Mutating a nanobody against a DUF3303 family protein

The target was a DUF3303 family protein from a Saprospiraceae bacterium.

Target sequence: MTFLVIEKFNKDKIKLLYQRLEKEGRLMPEGIEYISSWIDIDITTCYQIVKGANIGQIQEWLTRWAGFAEFEIIPVIDSATASKIVLSEESQELKFC

Starting nanobody, numbered sequentially along the chain: QVQLQESGGGLVQAGGSLRLSCAASGRTFSIYLMGWFRKAPGKEREFVAAIRWVKGTTYYADSVKGRFAFSRDNAKNTVYLQMNSLKPEDTAVYYCVAQTKIRAGVEDEDGYDYWGQGTQVTVSS

Here is the predicted structure of the unmutated complex.
């Protein structure tokens, strides 16, 4: 499954977060795959895309970082998949018409 | 969004037991922690216990450790707080809480995004 992780930095810990990242990597458990990450221009929030088997794996990974940010985890699909779901089903079977 | 419904409060004699229940509904897949806080008259709200929703790891305040046991039934989206060896100082309104955004500090009330209405527990001497 693919997850969007929204990471609101603790502003007092941003430098420490990036120092740890440089030294130790993302500290991902086995089975989590990094895809991409994007930071807002003011460096307050990271939007990270990862793959994992379930939300519990993602939660376990993020506990290793809990002092540096707060984290929200959102299951997501890519745009092509969303398009296939919306366009390939009858409008009454698809509640998003 | 997550909704929480407590039950199981009541009046009990000191040394007795009660079991609190909290049923979660809505986007329960997003829950990281479930927990209990309590508020006694004239006191600040205090942490009682928490449980990792998926992993099942439990956390207890020192004042209840060994007397209270927190468990979950994920098939029913429900958590239970078994309260044994109750004391008059356990008298409080007990609030079920849920955390959906992961933060440091299990015992910080500001870390919990959703709160139930509360259930009264009264322990008579």
């Amino acid at each position: 499954m693919t997850f969007l992780v929204i990471e609101k930095f603790n502003k007092d810990k941003i430098k420490l977060l990036y120092q740890r990242l440089e030294k130790e990597g993302r500290l991902m458990p086995e089975g989590i795959e990094y895809i991409s990450s994007w930071i807002d221009i003011d460096i307050t929030t990271c939007y990270q895309i990862v793959k994992g088997a379930n939300i519990g794996q993602i939660q376990e990974w993020l506990t290793r970082w809990a002092g540096f940010a707060e984290f929200e985890i959102i299951p997501v699909i890519d745009s092509a998949t969303a398009s296939k779901i919306v366009l390939s089903e009858e409008s009454q079977e698809l509640k998003f018409c | 969004q997550v909704q929480l419904q407590e039950s199981g409060g009541g009046l009990v004699q000191a040394g007795g037991s009660l079991r609190l229940s909290c049923a979660a509904s809505g986007r329960t897949f997003s829950i990281y922690l479930m927990g209990w806080f309590r508020k006694a008259p004239g006191k600040e709200r205090e942490f009682v216990a928490a449980i990792r929703w998926v992993k099942g790891t439990t956390y207890y305040a020192d004042s209840v450790k060994g007397r209270f046991a927190f468990s979950r039934d994920n098939a029913k989206n429900t958590v239970y707080l078994q309260m044994n060896s109750l004391k008059p100082e356990d008298t409080a309104v007990y609030y079920c809480v849920a955390q959906t955004k992961i933060r440091a500090g299990v015992e910080d009330e500001d870390g919990y995004d959703y709160w139930g209405q509360g259930t009264q527990v009264t322990v008579s001497s």

All structures and changes in binding were computed by a model judging predicted interfaces, and none was measured.

The first step was p.Phe29Met, in CDR1 of the nanobody, where the phenylalanine rested against target Pro75. Predicted binding was about the same, and the starting design remained the running best. Methionine also lay against Pro75, which suggests that a flexible nonpolar chain could make this contact about as well as a ring.

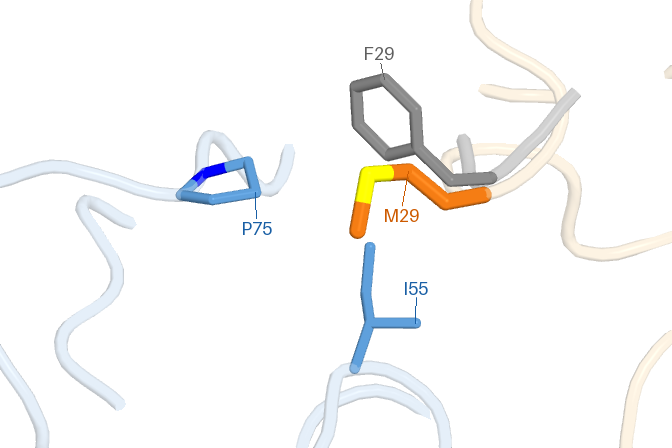
Nanobody p.Phe29Met near target Ile55 and Pro75, with the old side chain in gray, the new one in orange and target residues in blue. The close-ups each come from a single predicted structure, whose polar contacts are dashed; the text counts only contacts that most of the models share.

Step two combined p.Tyr32Val/p.Ala104Pro. Tyr32, in CDR1, lay against target Gln59 and Thr63, while Ala104, in CDR3, touched target Ala66. The pair ranked far lower and was dropped. The model could not place this variant reliably, so its contacts were unknown. Valine may have been too short to replace the ring, or proline may have constrained the loop, but the effects could not be separated.

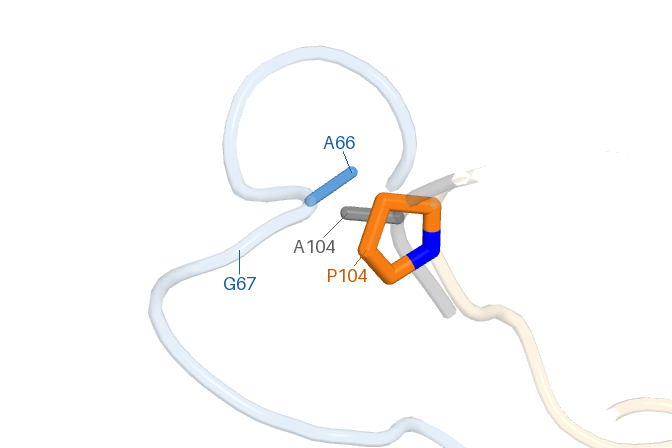
The p.Ala104Pro mutation beside target Ala66 and Gly67.

Step three, p.Tyr32Asp, changed only the tyrosine that met target Gln59 and Thr63. It was predicted to impair binding and was not kept. No dependable arrangement of the complex emerged. A short, charged side chain was probably a poor substitute for a broad ring against this helix of the target, which also carried the acidic Glu60.

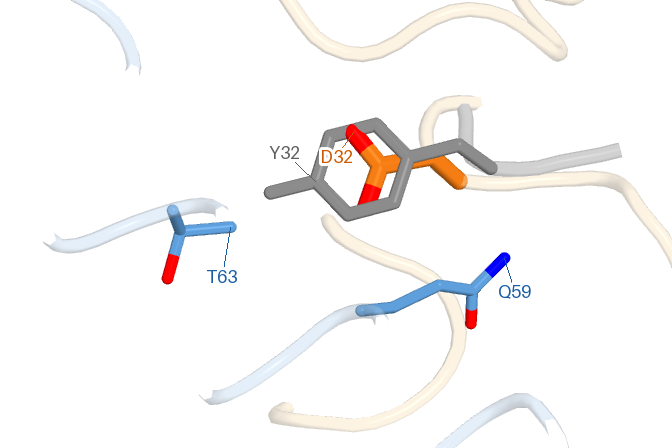
The p.Tyr32Asp mutation with target Gln59 and Thr63.

In step four, p.Tyr32Phe removed just the hydroxyl from the ring lying on target Gln59 and Thr63. Predicted binding was stronger, and this design became the running best. Phe32 kept both contacts, and nanobody Lys101 gained one with target Glu70. The ring seems to have been the useful part of the tyrosine, whereas the hydroxyl may have had to shed water without finding a hydrogen bond in return.

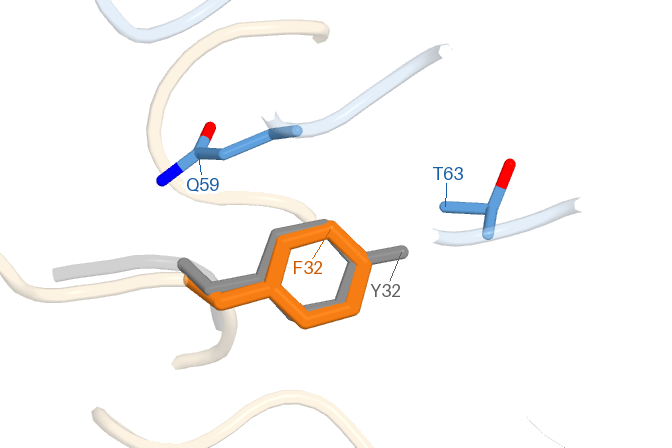
The p.Tyr32Phe mutation with target Gln59 and Thr63.

Step five added p.Ile31Phe/p.Arg103Ile to the Phe32 design. Ile31, in CDR1, made a backbone hydrogen bond to target Gln59, and Arg103, in CDR3, lay along target Glu70 and formed a salt bridge with it. The variant was predicted to bind far more weakly and was set aside. Its placement on the target was uncertain. Isoleucine cannot pair with a carboxylate, a plausible cause, although the larger residue at position 31 may also have mattered.

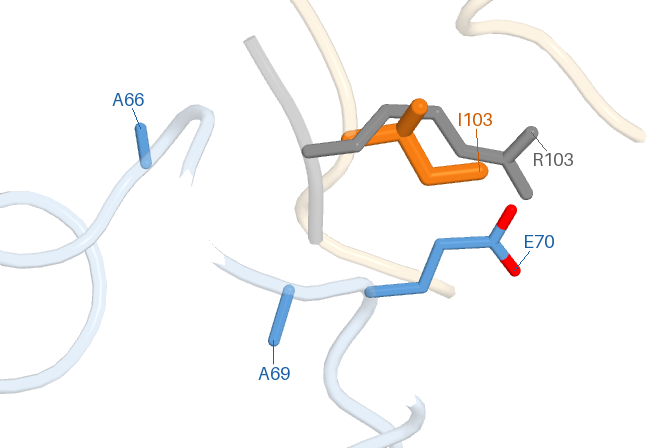
The p.Arg103Ile mutation near target Ala66, Ala69 and Glu70.

Step six, p.Phe32Tyr/p.Arg103His, returned the hydroxyl to the ring on target Gln59 and Thr63 and replaced the arginine paired with target Glu70. It ranked far below the running best. Tyr32 touched the same two residues, and His103 made a hydrogen bond to Glu70 in place of the salt bridge. Undoing the earlier gain presumably explained some of the loss, and the shorter, mostly uncharged histidine may have added to it.

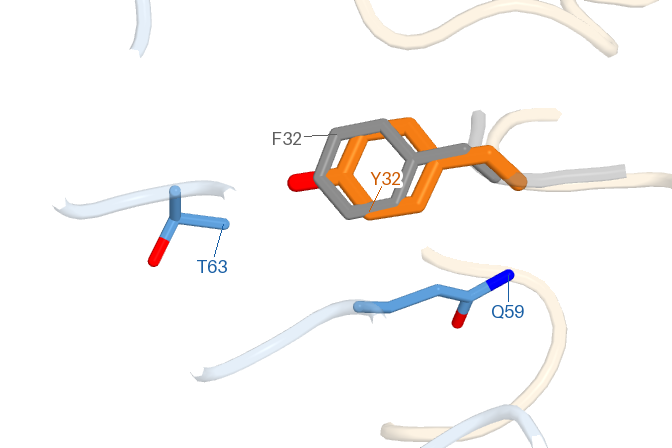
The p.Phe32Tyr mutation beside target Gln59 and Thr63.

In step seven, p.Arg103Phe alone replaced the salt-bridge partner of target Glu70. Predicted binding was far weaker, so arginine stayed. The model settled on no reliable geometry, but this time the loss could be assigned to position 103. Together with the isoleucine and histidine variants, it suggested that this acidic spot favored a long, positively charged side chain, for which bulk was no substitute.

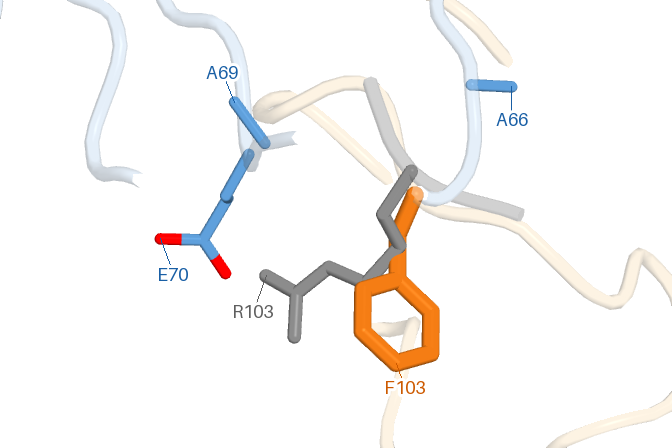
The p.Arg103Phe mutation near target Ala66, Ala69 and Glu70.

Step eight moved to CDR2 with p.Val54Asn, at a valine that sat against target Gly56. The ranking hardly moved, and valine was retained. Asn54 traded that contact for a hydrogen bond to target Gln59, while nanobody Phe29 picked up target Ile55. The gains and the loss may have balanced, since an exposed hydrogen bond competes with water and often adds little.

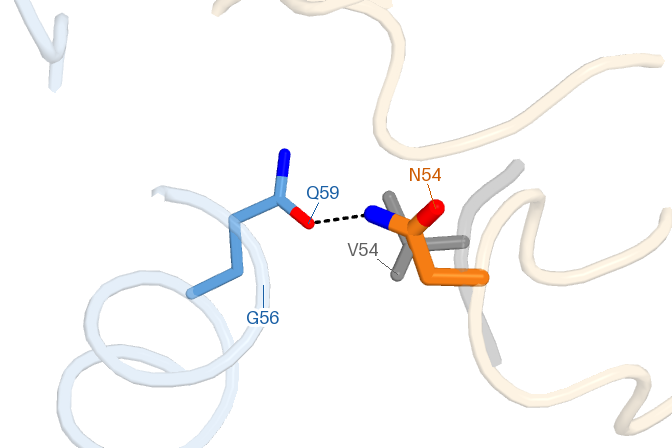
The p.Val54Asn mutation with target Gly56 and Gln59.

Step nine was p.Ile102Val. This CDR3 isoleucine nestled among target Gln59, Leu62 and Phe71, between a helix and a strand, and its backbone was hydrogen bonded to that of Phe71. Predicted binding was essentially unchanged, and the running best stood. Val102 preserved all these contacts and added target Thr63. Nearby, nanobody Lys101 exchanged simple contact with target Glu70 for a salt bridge and also touched Phe71. The site apparently accepted a slightly smaller residue with the same branching near the backbone.

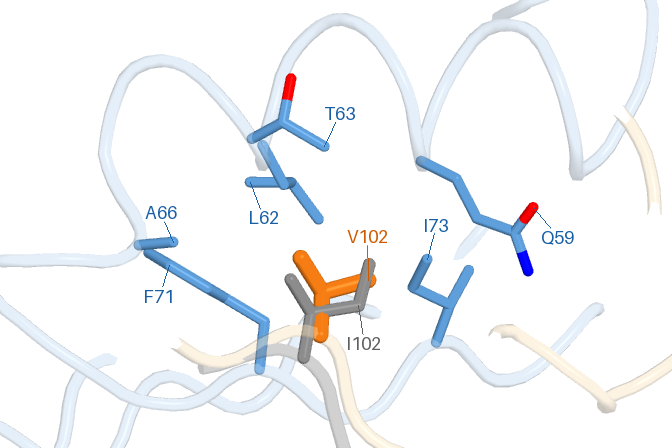
The p.Ile102Val mutation among target Gln59, Leu62, Thr63, Ala66, Phe71 and Ile73.

Step ten introduced two leucines, p.Phe32Leu/p.Ile102Leu. Phe32 had covered target Gln59 and Thr63, and Ile102 had met target Gln59, Leu62 and Phe71. The combination was predicted to impair binding severely and was discarded. There was no trustworthy structure from which to read contacts. Because both positions stayed nonpolar, shape probably mattered, whether through the lost flat ring, the shifted branch point or both.

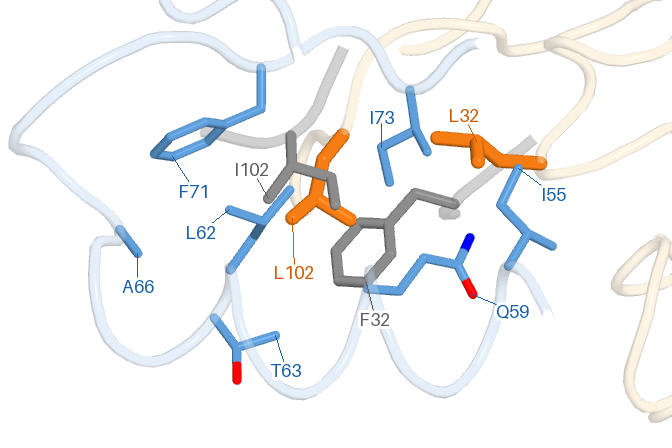
The p.Phe32Leu/p.Ile102Leu mutations with target residues including Gln59, Leu62, Thr63 and Phe71.

In step eleven, p.Ile102Phe put a ring where isoleucine had fitted against target Gln59, Leu62 and Phe71. This design ranked far lower and went no further. Phe102 kept its contact and backbone hydrogen bond with Phe71, but left Gln59 and Leu62 for target Thr63 and Ala66. Nanobody Phe32 lost Thr63 and gained target Ile73, and the salt bridge from nanobody Arg52 to target Glu60 disappeared. The ring was probably too large for the site and disturbed the neighboring loops.

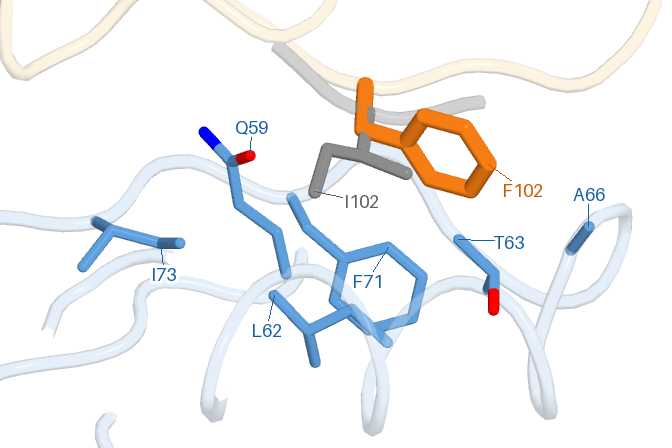
The p.Ile102Phe mutation among target Gln59, Leu62, Thr63, Ala66, Phe71 and Ile73.

Step twelve was p.Ala104Asn. In the running best, Ala104 touched target Ala66, and their backbones shared a hydrogen bond. The variant was predicted to bind about as tightly, and alanine stayed. Asn104 retained both interactions and extended to target Gly67. There seemed to be room for a modest polar side chain, with little to gain from it.

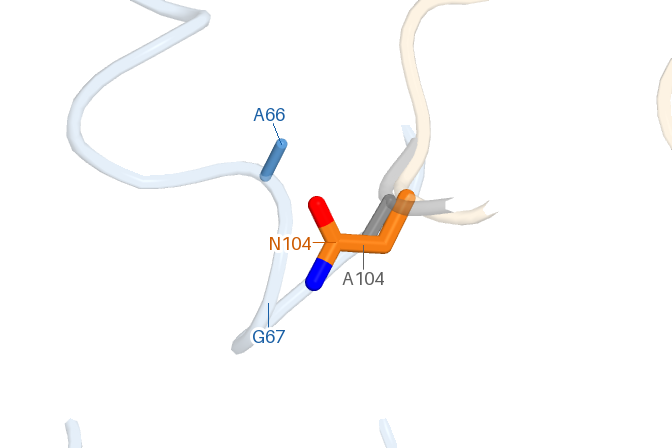
The p.Ala104Asn mutation beside target Ala66 and Gly67.

Step thirteen, p.Lys101His, replaced a CDR3 lysine that lay against target Glu70 and Glu72. Predicted binding was weaker, and the mutation was left behind. His101 reached only Glu72. The length and positive charge of lysine likely suited this pair of acidic strand residues, since opposite charges attract even without a direct salt bridge.

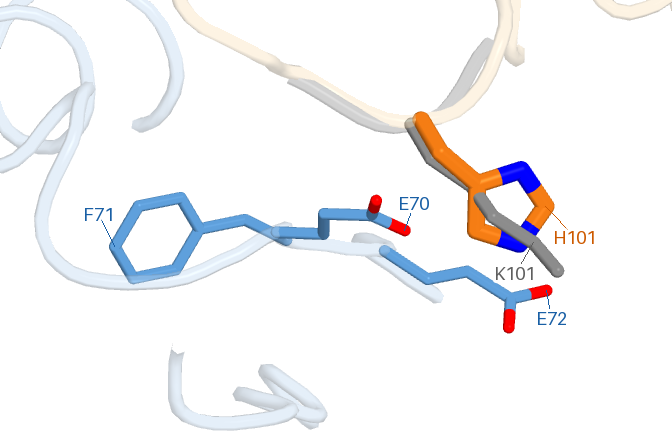
The p.Lys101His mutation with target Glu70, Phe71 and Glu72.

Step fourteen joined p.Phe32Tyr/p.Ala104Val, altering the ring on target Gln59 and Thr63 and the alanine hydrogen bonded to target Ala66. The design ranked far lower than the running best. Tyr32 held the ring's contacts, and Val104 still touched Ala66, but the backbone hydrogen bond was gone. Valine's branching may have shifted the main chain, though its share of the loss was unclear because tyrosine was already the less favored ring at position 32.

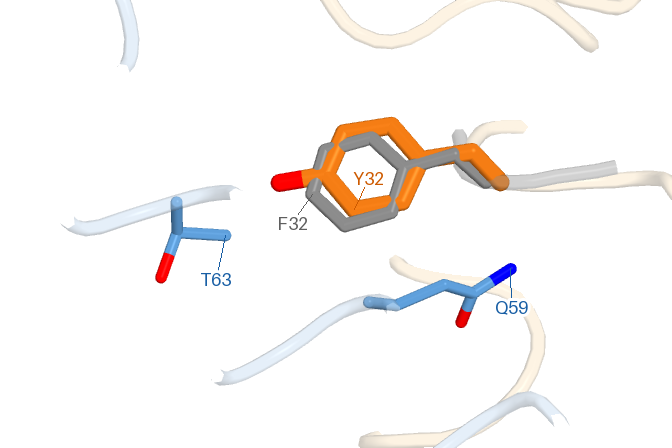
The p.Phe32Tyr mutation with target Gln59 and Thr63.

In step fifteen, p.Ala104Phe on its own enlarged the residue that touched and hydrogen bonded to target Ala66. The nanobody was predicted to bind much more weakly, so the mutation was rejected. Phe104 kept the backbone bond and met target Ala66 and Gly67, just as asparagine had, so the contacts did not explain the result. A large nonpolar ring may simply have been harder to accommodate here.

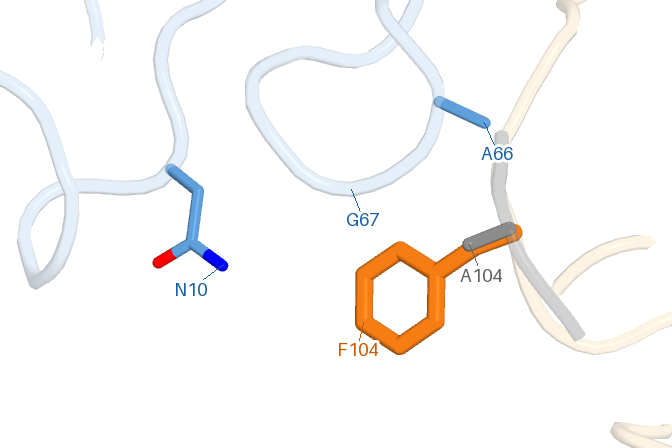
The p.Ala104Phe mutation near target Asn10, Ala66 and Gly67.

Step sixteen brought p.Arg27Lys/p.Ala104Gln. Arg27, in CDR1, only grazed target Ile74, while Ala104 had its contact and backbone bond with target Ala66. The pair ranked about level with the running best and was not adopted. Lys27 made no lasting contact with the target. Gln104 behaved like asparagine, preserving the Ala66 interactions and reaching target Gly67. Unless the two mutations offset each other, length alone was not a problem at position 104.

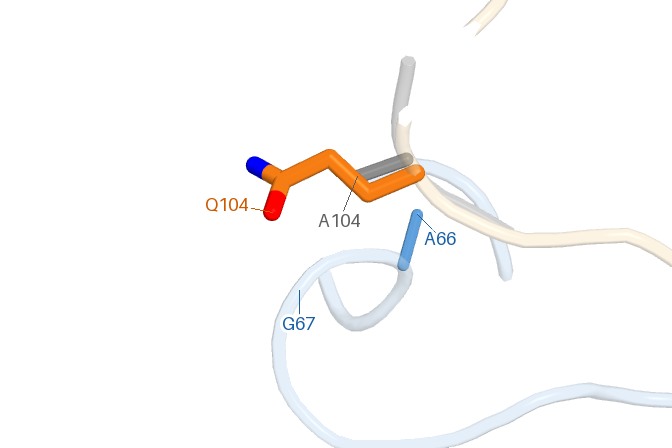
The p.Ala104Gln mutation beside target Ala66 and Gly67.

Step seventeen was p.Arg52Leu/p.Thr100Asp. Arg52, in CDR2, formed a salt bridge with target Glu60, and Thr100, in CDR3, brushed target Phe71. Predicted binding was far weaker, and neither mutation was kept. Neither new residue engaged the target consistently. The pair removed a positive charge and added a negative one near an acidic surface, so either mutation, or both, could have been responsible.

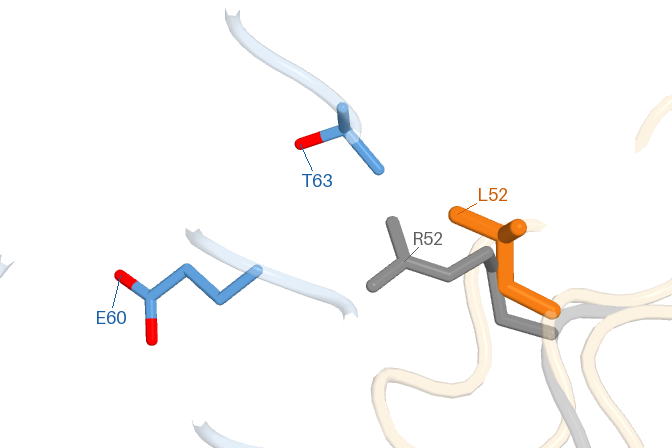
The p.Arg52Leu mutation with target Glu60 and Thr63.

In step eighteen, p.Lys55Leu replaced the other CDR2 residue that formed a salt bridge with target Glu60. It was predicted to impair binding, and lysine remained. Leu55 still leaned on Glu60 but could not pair with its charge, and nanobody Phe29 gained a contact with target Ile55. These contacts apparently did not make up for the lost salt bridge.

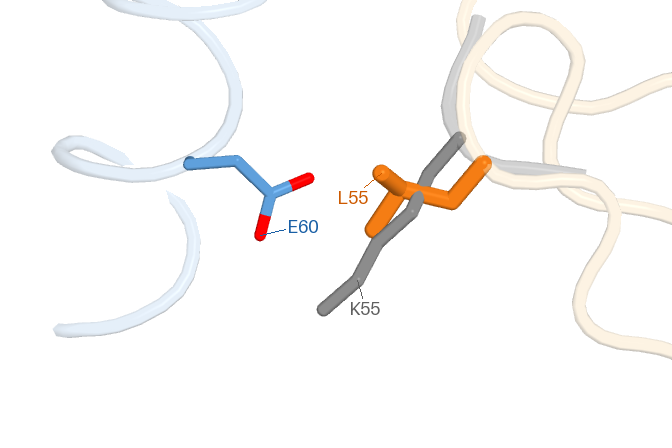
The p.Lys55Leu mutation beside target Glu60.

Step nineteen made two CDR1 mutations, p.Phe29Tyr/p.Met34Val. Phe29 rested on target Pro75, whereas Met34 had no persistent contact with the target. The variant was predicted to bind more tightly and became the running best. Tyr29 still rested on Pro75, and Val34 likewise had no regular partner, so the contacts left the gain unexplained. The hydroxyl may have suited a partly exposed position, or valine may have changed how the loop was supported, but neither was tested alone.

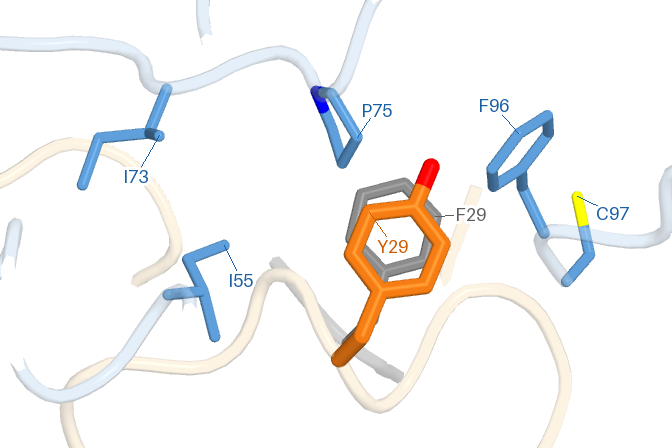
The p.Phe29Tyr mutation near target Ile55, Ile73, Pro75, Phe96 and Cys97.

The best design overall carried p.Phe29Tyr/p.Tyr32Phe/p.Met34Val. It ranked far higher than the starting nanobody, and its interface was predicted with moderate confidence.

Final nanobody sequence: QVQLQESGGGLVQAGGSLRLSCAASGRTYSIFLVGWFRKAPGKEREFVAAIRWVKGTTYYADSVKGRFAFSRDNAKNTVYLQMNSLKPEDTAVYYCVAQTKIRAGVEDEDGYDYWGQGTQVTVSS

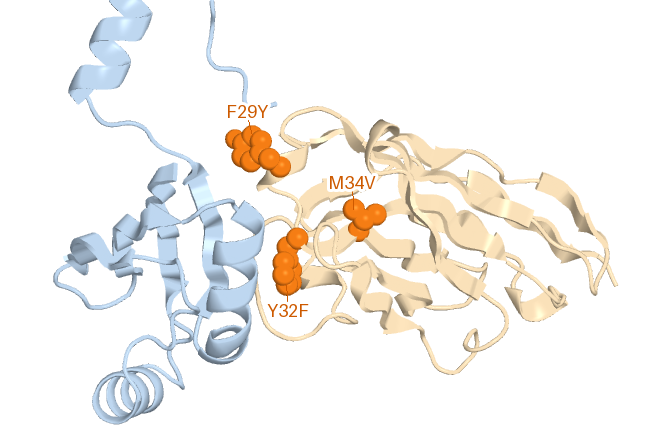
The whole final complex, with the target in pale blue, the nanobody in pale orange and the side chains of p.Phe29Tyr/p.Tyr32Phe/p.Met34Val as orange spheres.

Against this target, the predictions favored a closely fitted nonpolar center. Nanobody position 32 did best with phenylalanine, lying on target Gln59 and Thr63. Position 102 accepted isoleucine or valine against target Gln59, Leu62 and Phe71. Backbone hydrogen bonds ran from nanobody residues 31, 102 and 104 to target Gln59, Phe71 and Ala66, respectively.

Around that center, the predictions favored long, positively charged side chains: nanobody Arg52 and Lys55 paired with target Glu60, Lys101 against target Glu70 and Glu72, and Arg103 against Glu70, although the final model showed that last contact without its salt bridge. Other nanobody positions were more tolerant. Position 104 took alanine, asparagine or glutamine, and position 54 took valine or asparagine. Position 29 met target Pro75 as phenylalanine, methionine or tyrosine, with the predicted gain from Tyr29 seen only together with Val34.

The predictions argued against replacing the nanobody's positive charges at 55, 101 and 103, and probably at 52. They also disfavored aspartate or a return to tyrosine at 32, and phenylalanine at 102 or 104. Valine or leucine at 32, phenylalanine at 31, aspartate at 100, leucine at 102, and proline or valine at 104 appeared only in pairs that ranked far lower, which made them suspect without establishing their individual effects.